The target was a bacterial RelE/StbE family mRNA interferase toxin, from a type II toxin-antitoxin system.

Target sequence: MRTIERSSTFKRDYKHTKANPQHRSDLDALVMKILAALVADQTLPASNRDHALSGQWTGNRECHIKPDLLLVYRKLDHNILRLVRLGSHSELFS

Starting nanobody, numbered sequentially along the chain: QVQLQESGGGLVQAGGSLRLSCAASGRINYLYIIGWFRQAPGKEREFVAAINLRNDDTKYVDSVKGRFTISRDNSKNTVYLEMNSLKPEDTAVYYCGAMILGFTDEISAEHVLYWGQGTQVTVSS

Structure prediction before any mutation:
């Protein structure tokens, strides 16, 4: 099973997202369900649209917590799940 | 699929003792924090005690310090809450909950990923 690491940017992203009324009430539950699957190396449901990123993001993956809320993460060896970014597509890729 | 099952609840007189058990099934032994929470009628579910399965650090709410002890067996699949010197105000449904270590720095009911069904503890005067 993997240990979770959070980047400093992810911690700021999470705080920012939690302050948004659209996400405040359900953010923790939705993120925790996805993290439980990822730390166990389980496949995410198709609705999360999990996929590898390319270009300058090579080595990272992205999945949809909600249609407009993305988690960028990285698996290092078999030991670490690194949480890289959280936000809307425009916030992360503009 | 991860399941938690509490046992050991019951009726006890004030000053008595009970030991609650939280048995985990599936891959729950990969969870990093197991906590006990309780809910009295008409109140919010409140934190009681937690154990960090990675390093065995424990935390308690102030009202139970010195009376309750959280522990686990060597298999790390079962977590116990030993409750001594029980008071009528300890009457509640007790739930065990599982939280992922590293996700957040605080322990609260809203960060629990998996809940047990609950076990009733009733302390009569």
């Amino acid at each position: 099973m993997r240990t979770i690491e959070r980047s400093s940017t992810f911690k700021r992203d999470y705080k920012h997202t939690k302050a948004n009324p659209q996400h405040r009430s359900d953010l923790d539950a939705l993120v925790m369900k996805i993290l439980a699957a990822l730390v166990a190396d389980q496949t995410l449901p198709a609705s999360n649209r999990d996929h590898a990123l390319s270009g300058q993001w090579t080595g990272n993956r992205e999945c949809h917590i909600k249609p407009d809320l993305l988690l960028v993460y990285r698996k290092l060896d078999h030991n670490i799940l690194r949480l890289v970014r959280l936000g809307s597509h425009s916030e992360l890729f503009s | 699929q991860v399941q938690l099952q509490e046992s050991g609840g019951g009726l006890v007189q004030a000053g008595g003792s009970l030991r609650l058990s939280c048995a985990a099934s599936g891959r729950i032994n990969y969870l990093y924090i197991i906590g006990w929470f309780r809910q009295a009628p008409g109140k919010e579910r409140e934190f009681v005690a937690a154990i960090n399965l990675r390093n065995d650090d424990t935390k308690y709410v102030d009202s139970v310090k010195g009376r309750f002890t959280i522990s686990r067996d060597n298999s790390k699949n079962t977590v116990y809450l030993e409750m001594n010197s029980l008071k009528p105000e300890d009457t509640a449904v007790y739930y065990c909950g599982a939280m992922i270590l590293g996700f957040t720095d605080e322990i609260s009911a809203e960060h629990v990923l998996y809940w047990g069904q609950g076990t009733q503890v009733t302390v009569s005067s």

Every structure and binding outcome here came from prediction, and none was measured.

## Mutant 1: I100L/E110S

With I100L/E110S in the binder's CDR3, computed binding went up. I100 had packed against target I4, L35 and A36, and leucine kept I4 and L35. E110 had put a negative charge beside the target's acidic D28, whereas serine hydrogen-bonded to it. Relief of that repulsion was a plausible cause, although the mutations were not tested separately. This mutant became the working design.

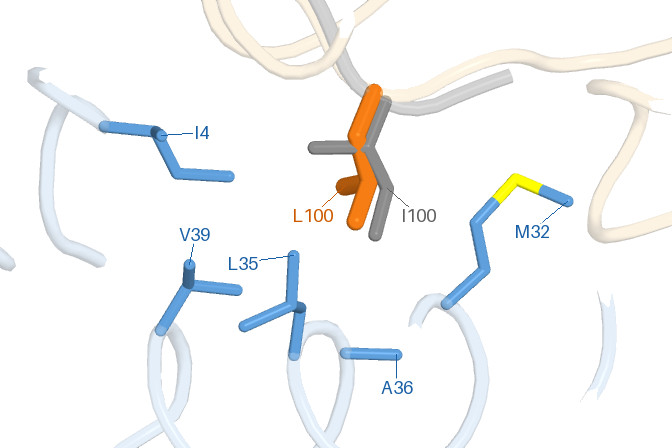
I100L is shown with target I4, M32, L35, A36 and V39, with the old side chain gray, the new one orange and target residues blue. Here and below, any dashes link polar atoms that lie close in one sampled model; the text goes by what most predictions agree on, which may be fewer bonds.

## Mutant 2: R27L

R27L, in CDR1, left predicted binding about the same. Arginine and leucine both rested against target M1, suggesting that this contact did not need a charge. Elsewhere, binder H111 lost its hydrogen bond to target D28 at no evident net cost. R27 was retained.

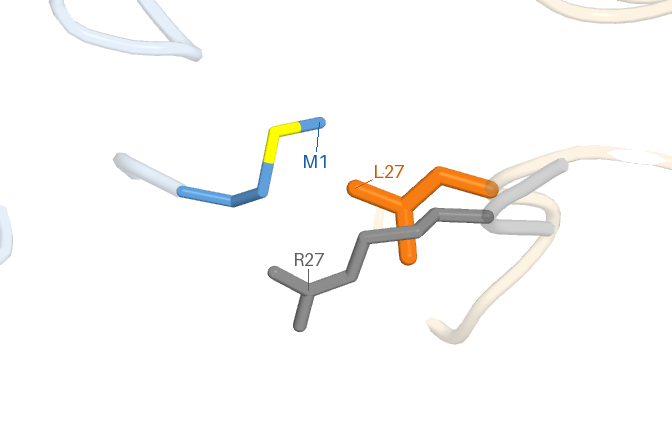
R27L is shown beside target M1.

## Mutant 3: G102D

The CDR3 mutation G102D was computed to be unfavorable. G102 had hydrogen-bonded through its backbone to R6, on a target strand, and with aspartate the binder could not be placed reliably. Glycine fits tight spaces and unusual backbone angles, and either property may have mattered. The working design kept G102.

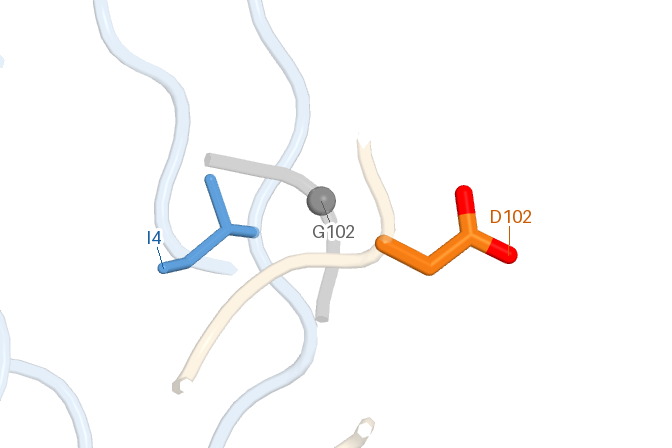
G102D is shown near target I4, with the mutant laid onto the earlier design's pose.

## Mutant 4: S110F/Y114N

Predicted binding was weaker for S110F/Y114N, both in CDR3. S110 had hydrogen-bonded to target D28, while Y114 only grazed target A36. The mutant's pose was uncertain. A phenylalanine side chain cannot replace that hydrogen bond, though Y114N may also have contributed. Neither mutation was kept.

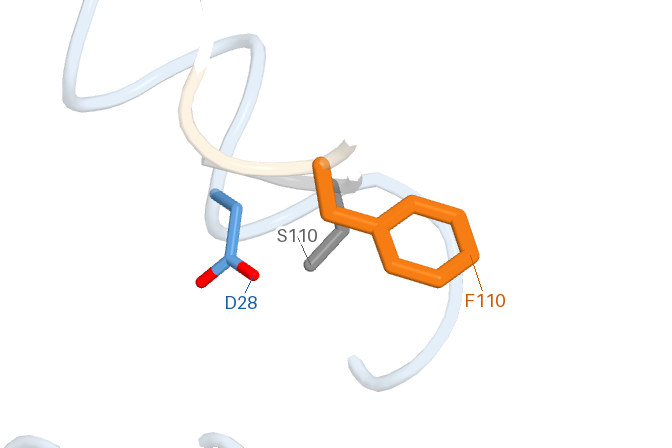
S110F is shown beside target D28.

## Mutant 5: F103P/L113Y

F103P/L113Y, in CDR3, sent computed binding down sharply. F103 had packed against target Y14, V31, M32 and L35 and made a backbone hydrogen bond to R6, while L113 lay against target M32. No dependable complex emerged. Proline restricts the backbone and lacks an amide hydrogen, and tyrosine adds bulk, so either could have disturbed the loop. Both were discarded.

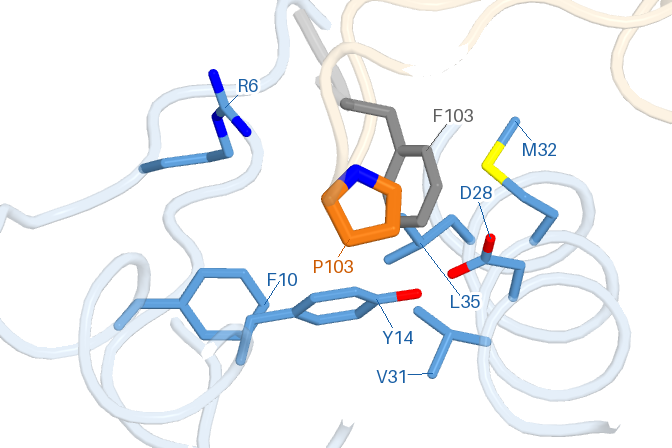
F103P is shown among target R6, F10, Y14, D28, V31, M32 and L35.

## Mutant 6: G102I/L113I

The CDR3 pair G102I/L113I was computed to be highly unfavorable. G102 had bonded to target R6 and L113 had touched target M32, but the mutant's position was too uncertain to assign contacts. Isoleucine branches close to the backbone, which may have crowded either site. The working design was unchanged.

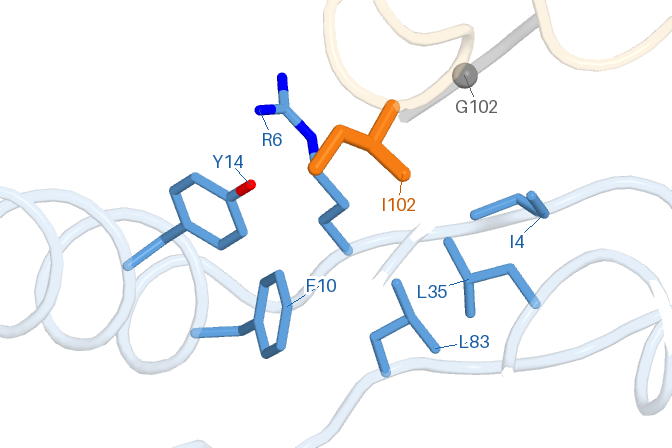
G102I is shown with target I4, R6, F10, Y14, L35 and L83.

## Mutant 7: L101S/F103L

For L101S/F103L, also in CDR3, predicted binding was stronger. Position 101 only brushed target I4, before and after. L103 preserved phenylalanine's backbone bond to target R6 and its packing on Y14, V31, M32 and L35, and it also reached F10. Binder L100 gained target V39, while binder R27 left M1. The smaller, more flexible leucine may have fitted this hydrophobic patch better, but serine's share was not isolated. Both mutations joined the working design.

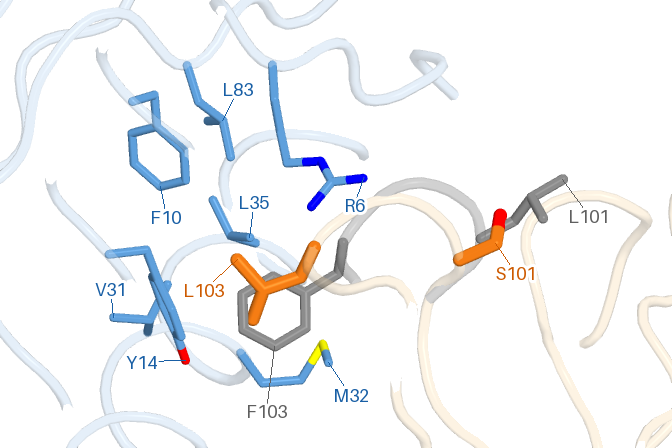
F103L and L101S are shown with target R6, F10, Y14, V31, M32, L35 and L83.

## Mutant 8: L31S

With L31S in CDR1, computed binding went down. Leucine had packed against M1 and R2 at the target's N-terminus. Serine kept M1 and traded the R2 packing for a hydrogen bond to that residue's backbone, while binder N29 picked up M1. The new contacts apparently did not make up for leucine's nonpolar surface, so L31 stayed.

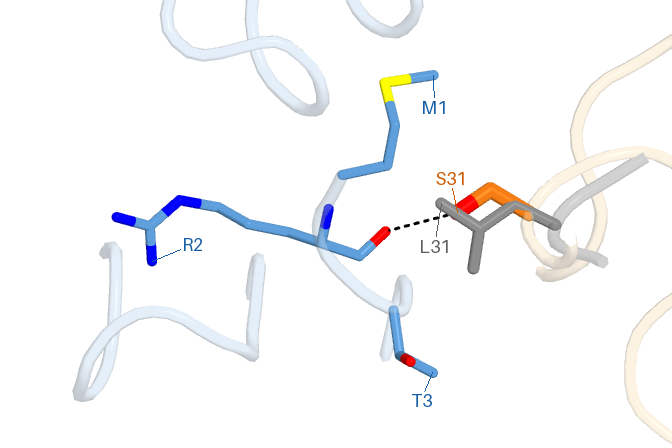
L31S is shown beside target M1, R2 and T3.

## Mutant 9: D105S/S108M

Predicted binding was much weaker with D105S/S108M in CDR3. D105 had formed a salt bridge with target R6, and S108 had scarcely met target D28. The mutant had no well-defined pose. Losing the charge pair was the likelier cause, although the larger methionine could also have interfered. The pair was dropped.

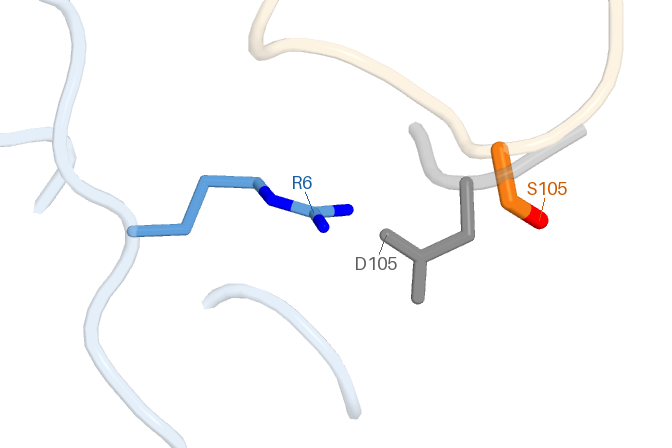
D105S is shown beside target R6.

## Mutant 10: Y30D

The CDR1 mutation Y30D was computed to be roughly neutral. Tyrosine had only skimmed target M1, and aspartate made no consistent contact. Tolerance of such different chemistry suggested a position at the fringe of the interface. The working design kept Y30.

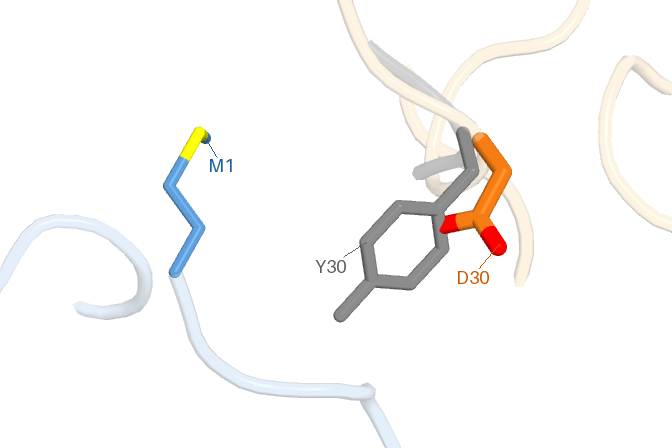
Y30D is shown near target M1.

## Mutant 11: S101H

S101H, in CDR3, made predicted binding weaker. Histidine, like serine, made only glancing contact with target I4, and binder L31 even gained packing on target V39. These contacts did not explain the decline. S101 was retained.

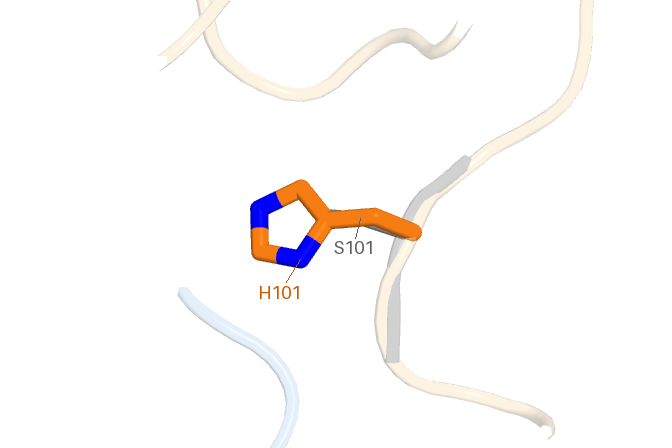
S101H is shown with no target residue close enough to be drawn.

## Mutant 12: L31W/S101I

When L31W/S101I changed CDR1 and CDR3 together, computed binding went down steeply. L31 had lain against target M1 and R2, with S101 just reaching I4, and the mutant could not be positioned with confidence. Both replacements added bulk that may not have fitted, but their effects could not be separated. Neither was carried forward.

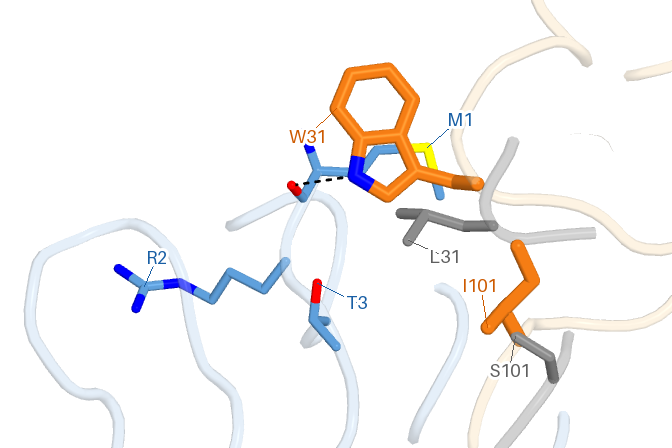
L31W and S101I are shown with target M1, R2 and T3.

## Mutant 13: L113I

On its own, L113I in CDR3 was computed to be unfavorable. Leucine had spanned M32 and A36, one turn apart on a target helix. Isoleucine kept only M32, and binder L100 lost its own contact with that methionine. Since these side chains are isomers, shape probably mattered more than hydrophobicity. The drop was smaller than for G102I/L113I, hinting that G102I had also been costly, though the working design had changed in between. L113 stayed.

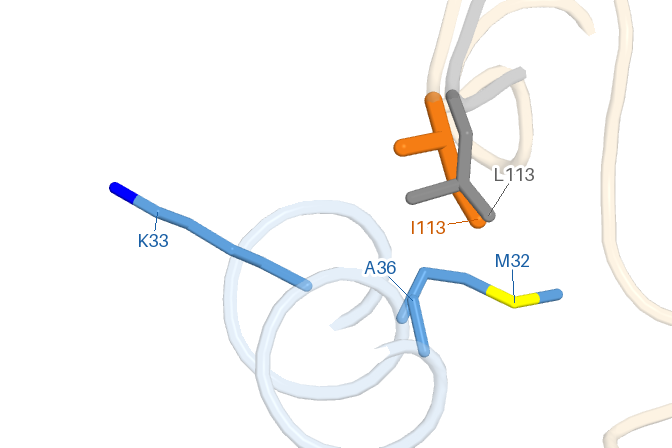
L113I is shown beside target M32, K33 and A36.

## Mutant 14: G102W/H111N

The CDR3 mutations G102W/H111N gave far weaker predicted binding. W102 kept the backbone bond to target R6, but the binder shifted, pulling its L31 off target R2 and its L100 off target I4 and L35. H111 had hydrogen-bonded to target D28 and packed on D28 and M32, whereas asparagine held no steady contact. Tryptophan may have displaced the loop, and asparagine may have been too short. Both were set aside.

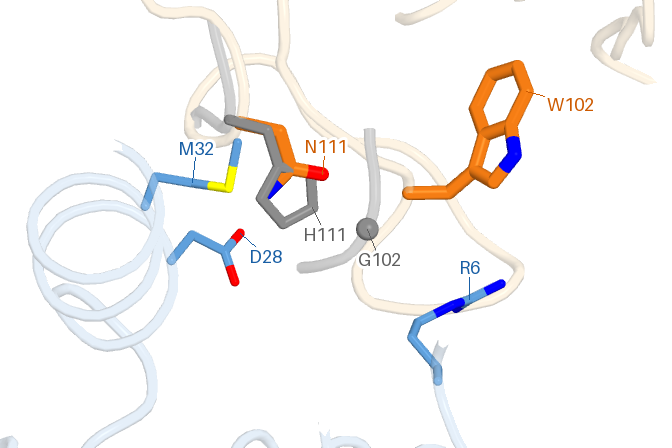
G102W and H111N are shown with target R6, D28 and M32, with the old binder laid onto the new pose.

## Mutant 15: H111Q

With H111Q in CDR3, computed binding went up. Glutamine kept histidine's packing against target D28 and M32 but gave up the hydrogen bond to D28, so that bond appeared dispensable. Glutamine is longer than asparagine and more flexible than histidine, which may have suited the site, though the contacts alone did not account for the gain. Q111 entered the working design.

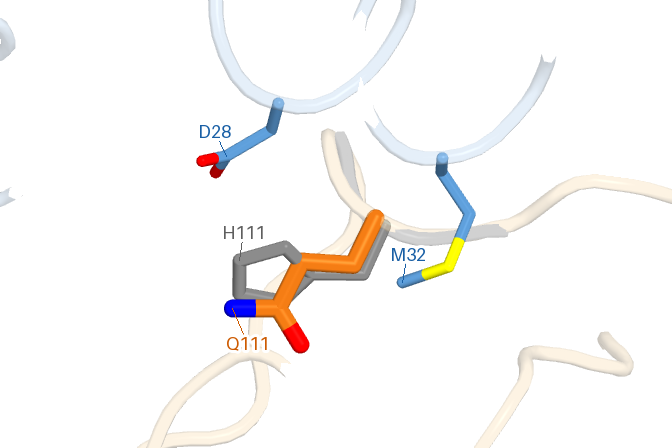
H111Q is shown beside target D28 and M32.

## Mutant 16: G102S/L113H

G102S/L113H, in CDR3, was computed to be strongly unfavorable. No reliable pose remained in which to trace G102's bond to target R6 or L113's packing on target M32 and A36. Even serine may have been too much at 102, while a polar histidine was probably a poor match for methionine and alanine. Neither mutation was adopted.

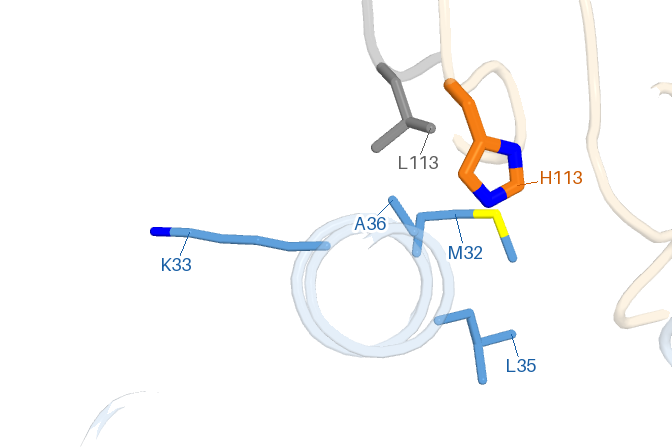
L113H is shown with target M32, K33, L35 and A36.

## Mutant 17: L100M

After L100M in CDR3, predicted binding was much weaker. Methionine touched the same target residues as leucine: I4, M32, L35, A36 and V39. However, binder L103 lost target F10, and binder L113 lost target M32. The longer, unbranched side chain may have unsettled its neighbors while preserving its own contacts. L100 was kept.

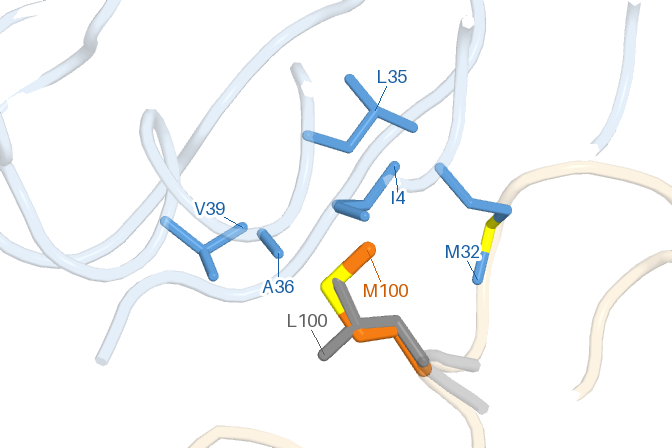
L100M is shown among target I4, M32, L35, A36 and V39.

## Mutant 18: L100S/L103A

For the CDR3 pair L100S/L103A, computed binding went down a long way. Together the leucines had covered the target's hydrophobic surface, from I4, F10 and Y14 to the helix running through V31 and V39. The mutant's placement was uncertain, probably because serine and alanine offered too little nonpolar bulk. The working design kept both leucines.

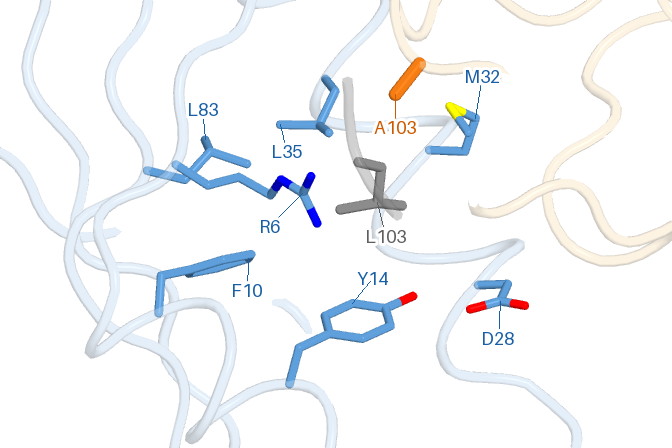
L103A is shown with target R6, F10, Y14, D28, M32, L35 and L83, with the mutant laid onto the earlier design's pose.

## What the predictions favored

The best design was mutant 15, carrying I100L/L101S/F103L/E110S/H111Q. Its interface was confidently modelled, and its predicted binding was far stronger than that of the starting nanobody.

Final sequence: QVQLQESGGGLVQAGGSLRLSCAASGRINYLYIIGWFRQAPGKEREFVAAINLRNDDTKYVDSVKGRFTISRDNSKNTVYLEMNSLKPEDTAVYYCGAMLSGLTDEISASQVLYWGQGTQVTVSS

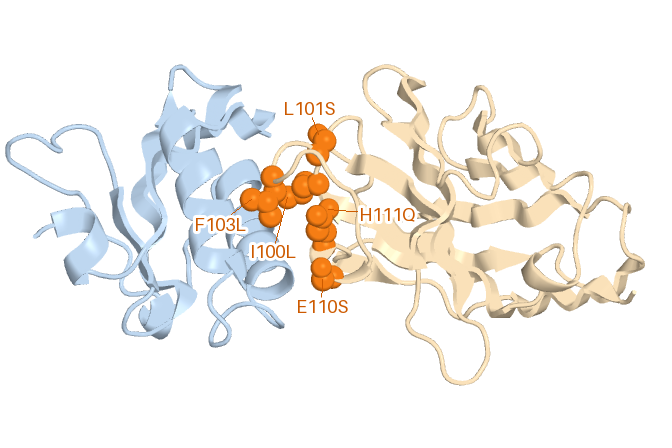
The whole final complex is shown with the target pale blue, the binder pale orange and the side chains that differ from the start as orange spheres.

CDR3 carried most of the interface, and the predictions favored leucines against the target's hydrophobic face. Binder L100 covered target I4, M32, L35, A36 and V39, binder L103 met F10, Y14, V31, M32 and L35, and binder L113 spanned M32 and A36. Shape appeared to matter, since even L100M and L113I weakened predicted binding.

At target R6, the predictions favored backbone hydrogen bonds from binder G102 and L103, with an acidic partner at 105. Near target D28, they favored uncharged polar side chains: a small hydrogen-bonding serine at 110 and a glutamine at 111 that also reached M32. Binder L31 suited target M1 and R2, and serine was preferred to histidine at 101. Binder R54 hydrogen-bonded to target T3 and binder T104 packed on Y14, but neither was varied.

Binder positions 27 and 30 each tolerated the substitution tried. The predictions argued against replacing G102, altering the interface leucines, removing the charge that paired with target R6, or placing a negative charge beside target D28, although the last two lessons rested on double mutants.